Designing a minibinder for a peptidyl-prolyl cis-trans isomerase

Target, a peptidyl-prolyl cis-trans isomerase: MLKRSVLMAASLALSASAWAANSMIEMKTSMGNIEIELFNDKAPLSAANFEKYVSSSFYTGTIFHRVIPGFMIQGGGMDAAMVERPNTRPPVRNESYNGLSNQRGTLAMARTNHPDSAKSQFFINLVDNDFLNKSPRNAGYAVFGRVTKGMDVVDKIAKVPTRNVGVHQNVPAQPVKILSVKIKPATAKN

Starting binder: QEEISFPEKILKQIAKPFKTYSKVRGVSDKEGMKKLFGQFAKDVLPGYSSEVVAYFKKEVIKIIFQ

Every structure and binding outcome here is a prediction from a modelled interface, not a measurement.

Q: The starting binder has no reliable pose, so no contacts can be assigned. Do its substitutions E3->A, V24->A and Y48->L cost any predicted binding?

A: Yes, predicted binding drops, though neither design docks convincingly and no contacts explain the difference. The starting binder remains the parent sequence, the best so far.

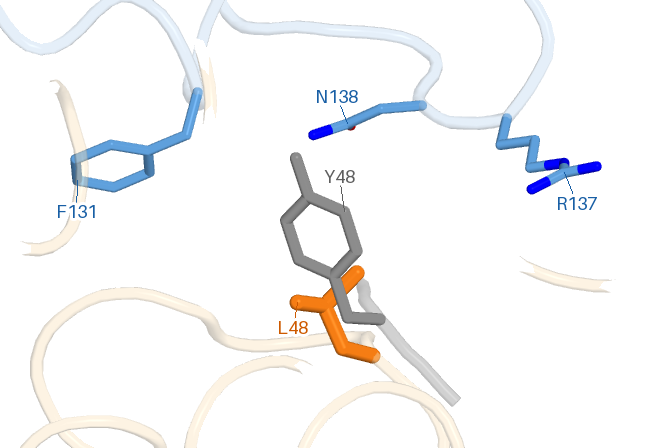
Binder Y48->L with target F131, R137 and N138 (old side chains gray, new ones orange, target residues blue). Dashes in these pictures mark polar contacts in a single prediction; a bond that most other predictions lack is treated as absent in the text.

Q: K9 and P17 lie in the binder's first helix, still without assigned contacts. Are K9->R and P17->M a predicted upgrade?

A: Yes, a large one, and both enter the parent sequence. A credible pose appears, with R9 forming a salt bridge to target D130 and M17 resting against target F71 and F131. Removing proline may also steady the helix, but either substitution could be responsible.

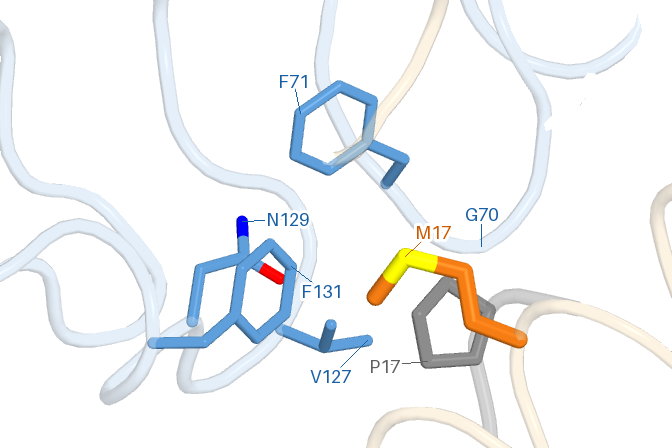
Binder P17->M with target G70, F71, V127, N129 and F131.

Q: Binder I10 lies against target D130, and M17 against target F71 and F131. Do I10->L and M17->I favour or disfavour predicted binding?

A: They strongly disfavour it, and the pose becomes uncertain. Both preserve hydrophobic character but alter branching, so shape may matter.

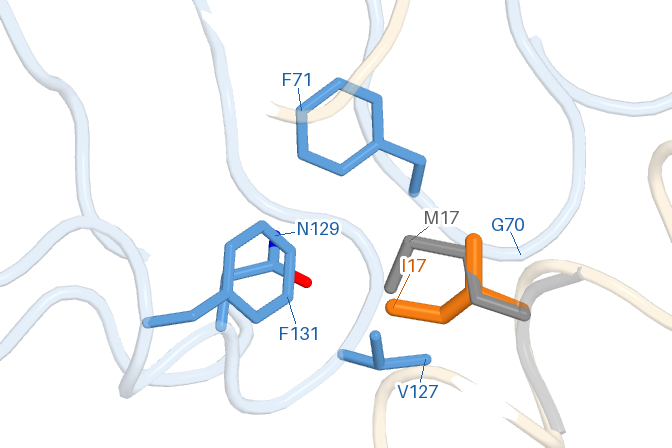
Binder M17->I, overlaid on the parent's pose, with target G70, F71, V127, N129 and F131.

Q: I4, in the binder's opening loop, grazes target R137, while Y21 in the first helix meets target I68. Will I4->Y and Y21->F strengthen modelled engagement?

A: No, it is far weaker, with no dependable pose. The added bulk or the missing hydroxyl could be responsible; the contacts do not say.

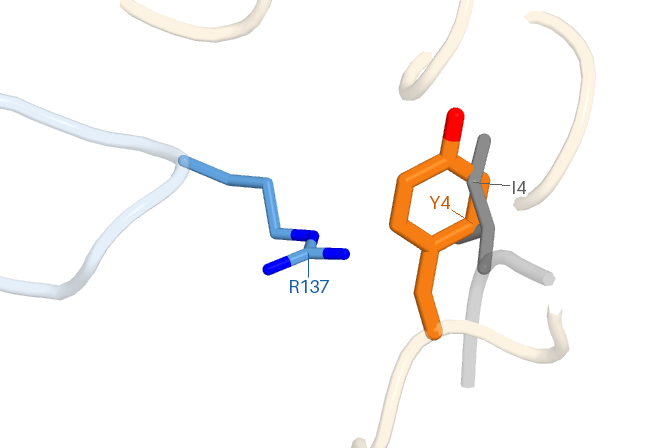
Binder I4->Y with target R137.

Q: Binder I4 only brushes target R137, as K42 in the second helix does target R66. After I4->V and K42->E, is the binder predicted to attach better?

A: No, much less well, and it no longer docks reliably. Glutamate might seem to suit a nearby arginine, and such faint contacts leave the loss unexplained.

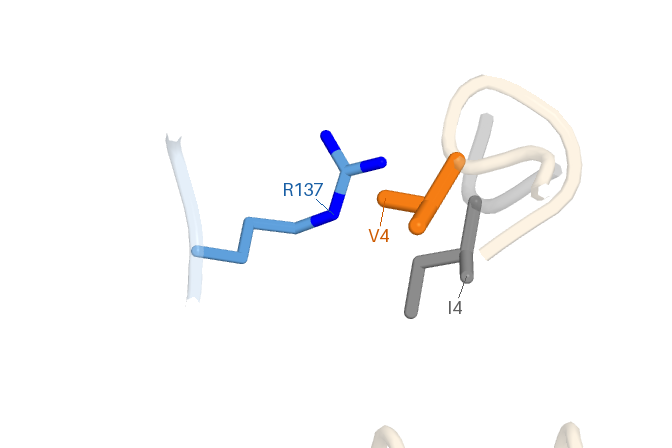
Binder I4->V with target R137.

Q: Binder I10 touches target D130, and V44 in the second helix nestles against target F71 and F131. Do I10->Y and V44->N weaken or strengthen the predicted association?

A: They weaken it greatly, leaving no trustworthy pose. Polar asparagine probably suits two aromatic rings poorly, and tyrosine may crowd its neighbours.

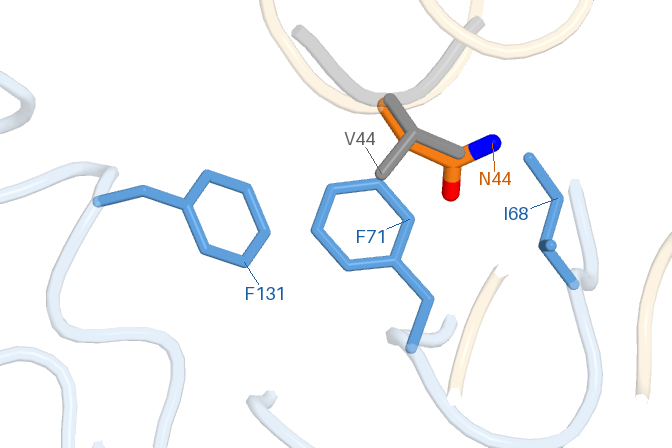
Binder V44->N, overlaid on the parent's pose, with target I68, F71 and F131.

Q: Binder M17 contacts target F71 and F131. Binder Y48, in a loop, hydrogen-bonds to the target's F131 backbone and lies against F131, R137 and N138. Do M17->Q and Y48->L cost predicted binding?

A: Yes, a great deal, along with any clear pose. Leucine cannot supply tyrosine's hydrogen bond, and glutamine brings polarity to an aromatic patch; either could hurt.

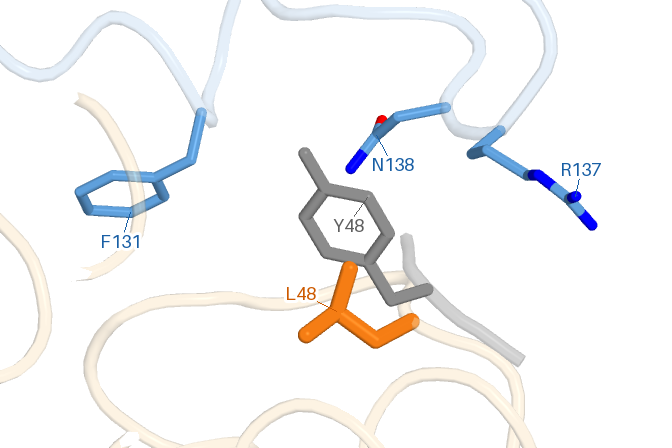
Binder Y48->L, overlaid on the parent's pose, with target F131, R137 and N138.

Q: Binder E3 skims target R137, I14 in the first helix leans on target F131, and K16 has no lasting contact. Are E3->K, I14->L and K16->R a predicted upgrade?

A: Yes, a large one, and all three join the parent sequence. Their own contacts hardly change. Elsewhere, binder I10 gains target F131 and binder Q13 gains target D128. Three binder contacts go: Q39's with target Q169, D43's salt bridge to target R66, and P46's backbone hydrogen bond to target N138. The first helix may sit better, but no single substitution can be credited.

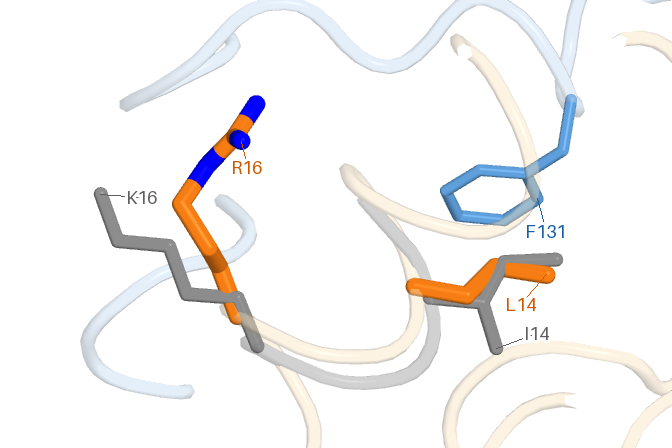
Binder I14->L and K16->R with target F131.

Q: Binder K3 grazes target R137. D43, in the second helix, touches target I68 and hydrogen-bonds to target N170 and, through backbone, R66. Do K3->R and D43->S favour or disfavour predicted binding?

A: They disfavour it heavily, and docking becomes unreliable. Short, uncharged serine may fail to maintain aspartate's network, though R3 could contribute.

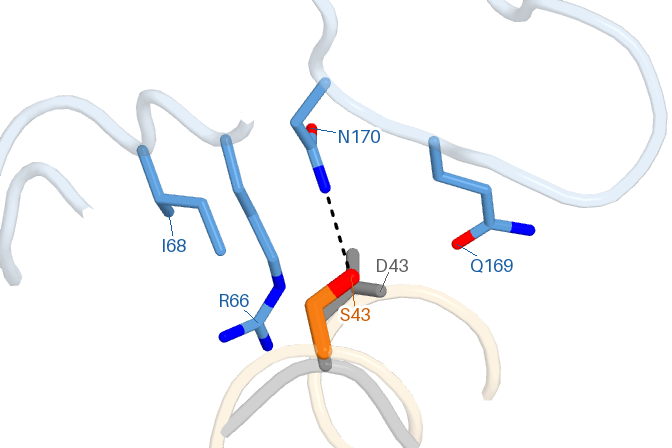
Binder D43->S with target R66, I68, Q169 and N170.

Q: Binder R9 pairs with target D130, G47 skirts target N113, R137 and N138, and Y48 holds target F131, R137 and N138. Will R9->H, G47->N and Y48->Q strengthen modelled engagement?

A: No, it is far weaker, without a settled pose. Mostly neutral histidine probably forfeits the salt bridge, while glutamine lacks tyrosine's broad ring.

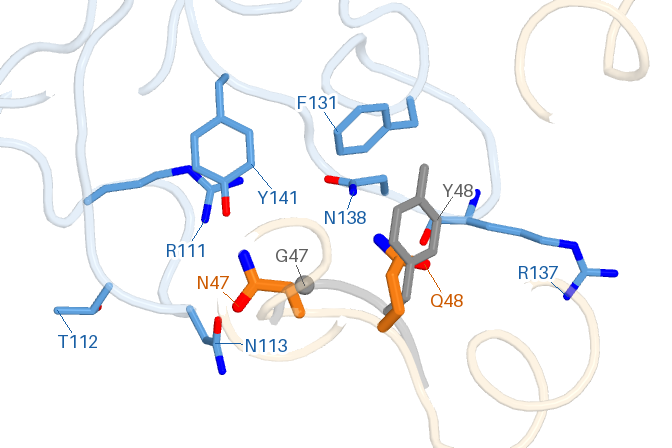
Binder Y48->Q and G47->N, overlaid on the parent's pose, with target R111, T112, N113, F131, R137, N138 and Y141.

Q: Binder I4 now rests on target R137, and L14 on target F131. After I4->Q and L14->T, is the binder predicted to attach better?

A: No, much less well. Both new residues make only glancing contact, although binder Q39 gains a hydrogen bond to target Q169. Losing nonpolar surface at these two spots is the likely cost.

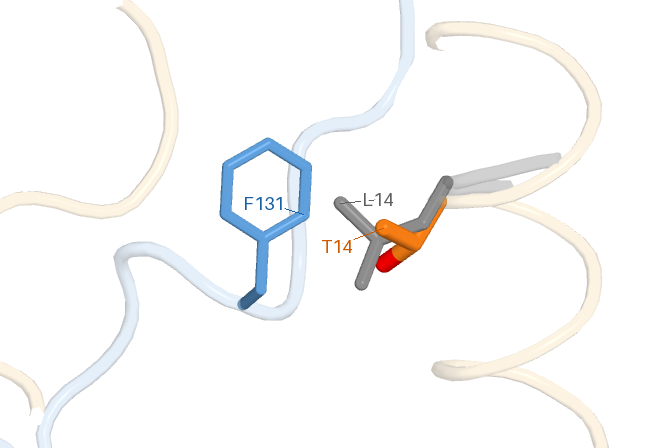
Binder L14->T with target F131.

Q: Binder L14 touches target F131, and M17 both F71 and F131. Do L14->I and M17->A weaken or strengthen the predicted association?

A: They strengthen it, and both pass into the parent sequence. The restored I14 keeps target F131, while A17 just brushes target G70. Binder Q13 gains target F131, binder T20 reaches target G70, and binder Q39 hydrogen-bonds to target Q169. Small, helix-friendly alanine may let its neighbours settle closer, and methionine's packing appears dispensable.

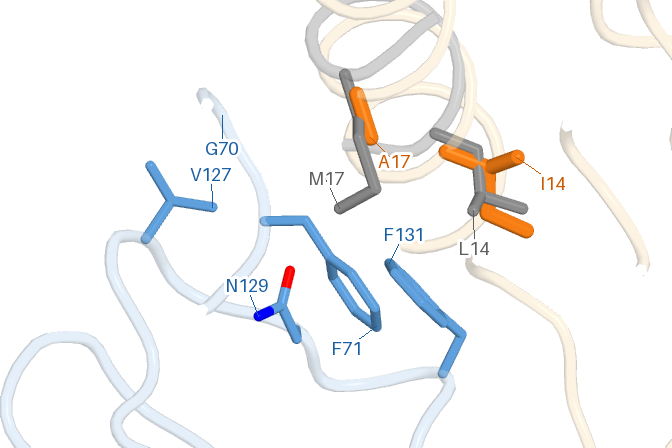
Binder M17->A and L14->I with target G70, F71, V127, N129 and F131.

Q: Binder Q13 lies against target D128, D130 and F131, hydrogen-bonding to D130's side chain and backbone; K42 has no stable contact. Do Q13->F and K42->M cost predicted binding?

A: Yes, heavily, and no convincing pose remains. Phenylalanine's ring cannot replace those hydrogen bonds, making it the likelier cause.

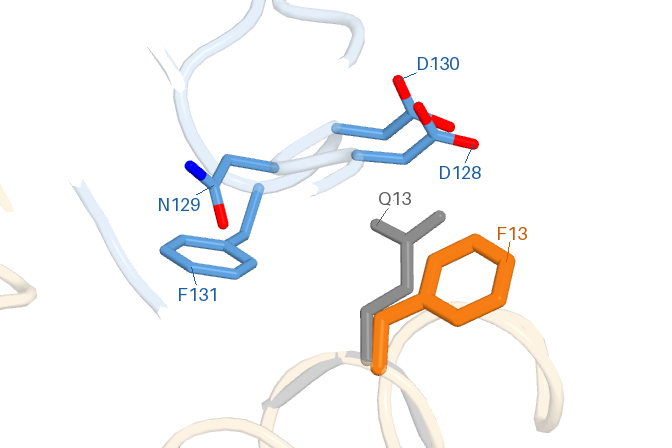
Binder Q13->F, overlaid on the parent's pose, with target D128, N129, D130 and F131.

Q: Binder G47 lightly touches target R137, N138 and Y141, while Y48 keeps its hold on target F131, R137 and N138. Are G47->H and Y48->D a predicted upgrade?

A: No, a downgrade. H47 touches target N113 and hydrogen-bonds to it and Y141, but D48 makes no lasting contact, and binder P46 loses the backbone bond to target N138 that it had regained. The new bonds apparently cannot offset these losses.

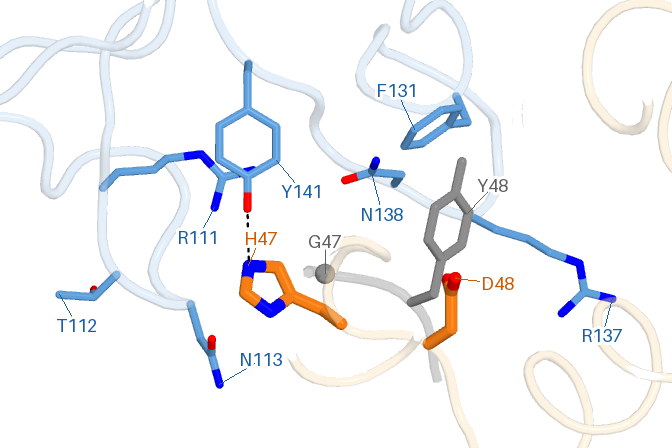
Binder G47->H and Y48->D with target R111, T112, N113, F131, R137, N138 and Y141.

Q: Binder I10 covers target D130 and F131, I14 meets target F131, and Q39 hydrogen-bonds to target Q169. Do I10->Y, I14->Q and Q39->N favour or disfavour predicted binding?

A: They sharply disfavour it, leaving the pose undefined. Bulk and polarity may disrupt packing around target F131, and shorter asparagine may miss its partner.

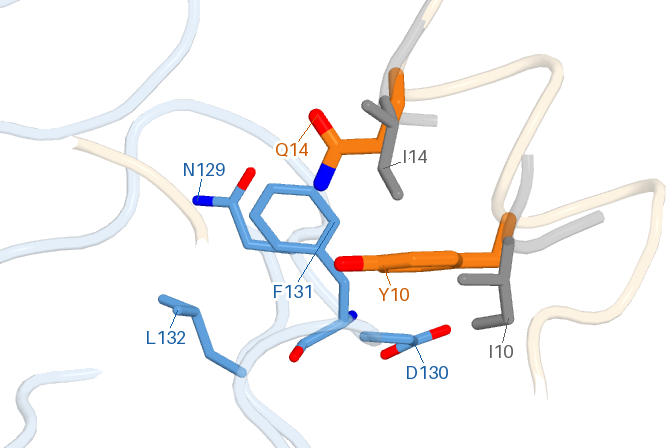
Binder I10->Y and I14->Q, overlaid on the parent's pose, with target N129, D130, F131 and L132.

Q: Binder K3 makes a backbone hydrogen bond to target R137, which I4 also touches; D43 engages target R66, I68 and N170. Will K3->I, I4->M and D43->E strengthen modelled engagement?

A: No, it stays about the same, and the parent sequence stands. I3 and M4 merely skim target R137, and neither E43 nor binder Y21 packs against target I68. E43 retains both hydrogen bonds, which may explain the tolerance.

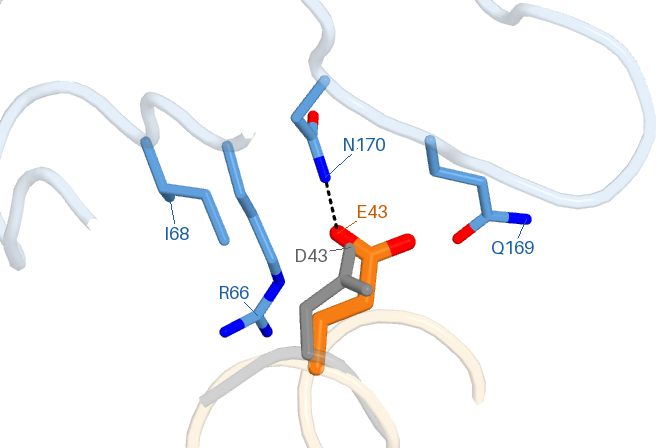
Binder D43->E with target R66, I68, Q169 and N170.

Q: F6, in the binder's opening loop, rests on target R137, and Y21 on target I68. After F6->L and Y21->D, is the binder predicted to attach better?

A: No, less well. L6 scarcely reaches target R137, and D21 has no stable contact. Binder K3, R25 and D43 also lose contacts with target R137, N170 and I68, respectively. The two rings probably help seat their neighbours.

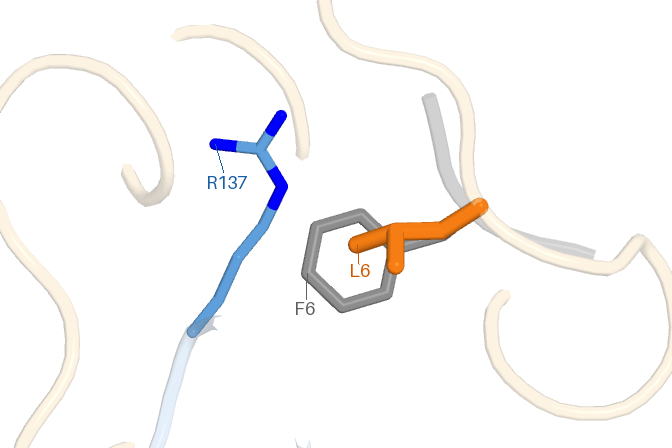
Binder F6->L with target R137.

The best design carries E3->K, K9->R, K16->R and P17->A, and is predicted to bind far better than the start, with a well-defined interface.

Final binder: QEKISFPERILKQIARAFKTYSKVRGVSDKEGMKKLFGQFAKDVLPGYSSEVVAYFKKEVIKIIFQ

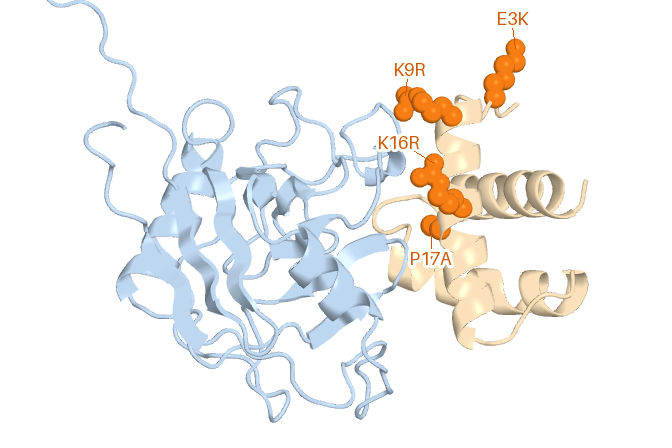
The final complex, with the target pale blue, the binder pale orange and side chains differing from the start as orange spheres.

Since substitutions came in groups, individual preferences are inferences. The predictions favour enclosing target F131 with nonpolar binder residues: I10, I14, V44 and L45. They favour tyrosine at binder position 48, offering both a ring and a hydrogen bond, and R9 and Q13 as polar partners for target D130. Alanine or methionine serves at binder position 17, with alanine in the best design.

Around this core, the models favour binder I4 and F6 against target R137, binder P46 against target L132 and Y141, and binder T20, Y21 and V24 along target I68 to G70. An acidic residue at binder position 43 links target R66 and N170, while binder R25 and Q39 hydrogen-bond to target N170 and Q169.

The predictions argue against proline at binder position 17, polar replacements at 14 or 44, and giving up I10, Q13, Y21 or Y48. Even conservative swaps deserve caution, since several variants built from them lose a reliable pose.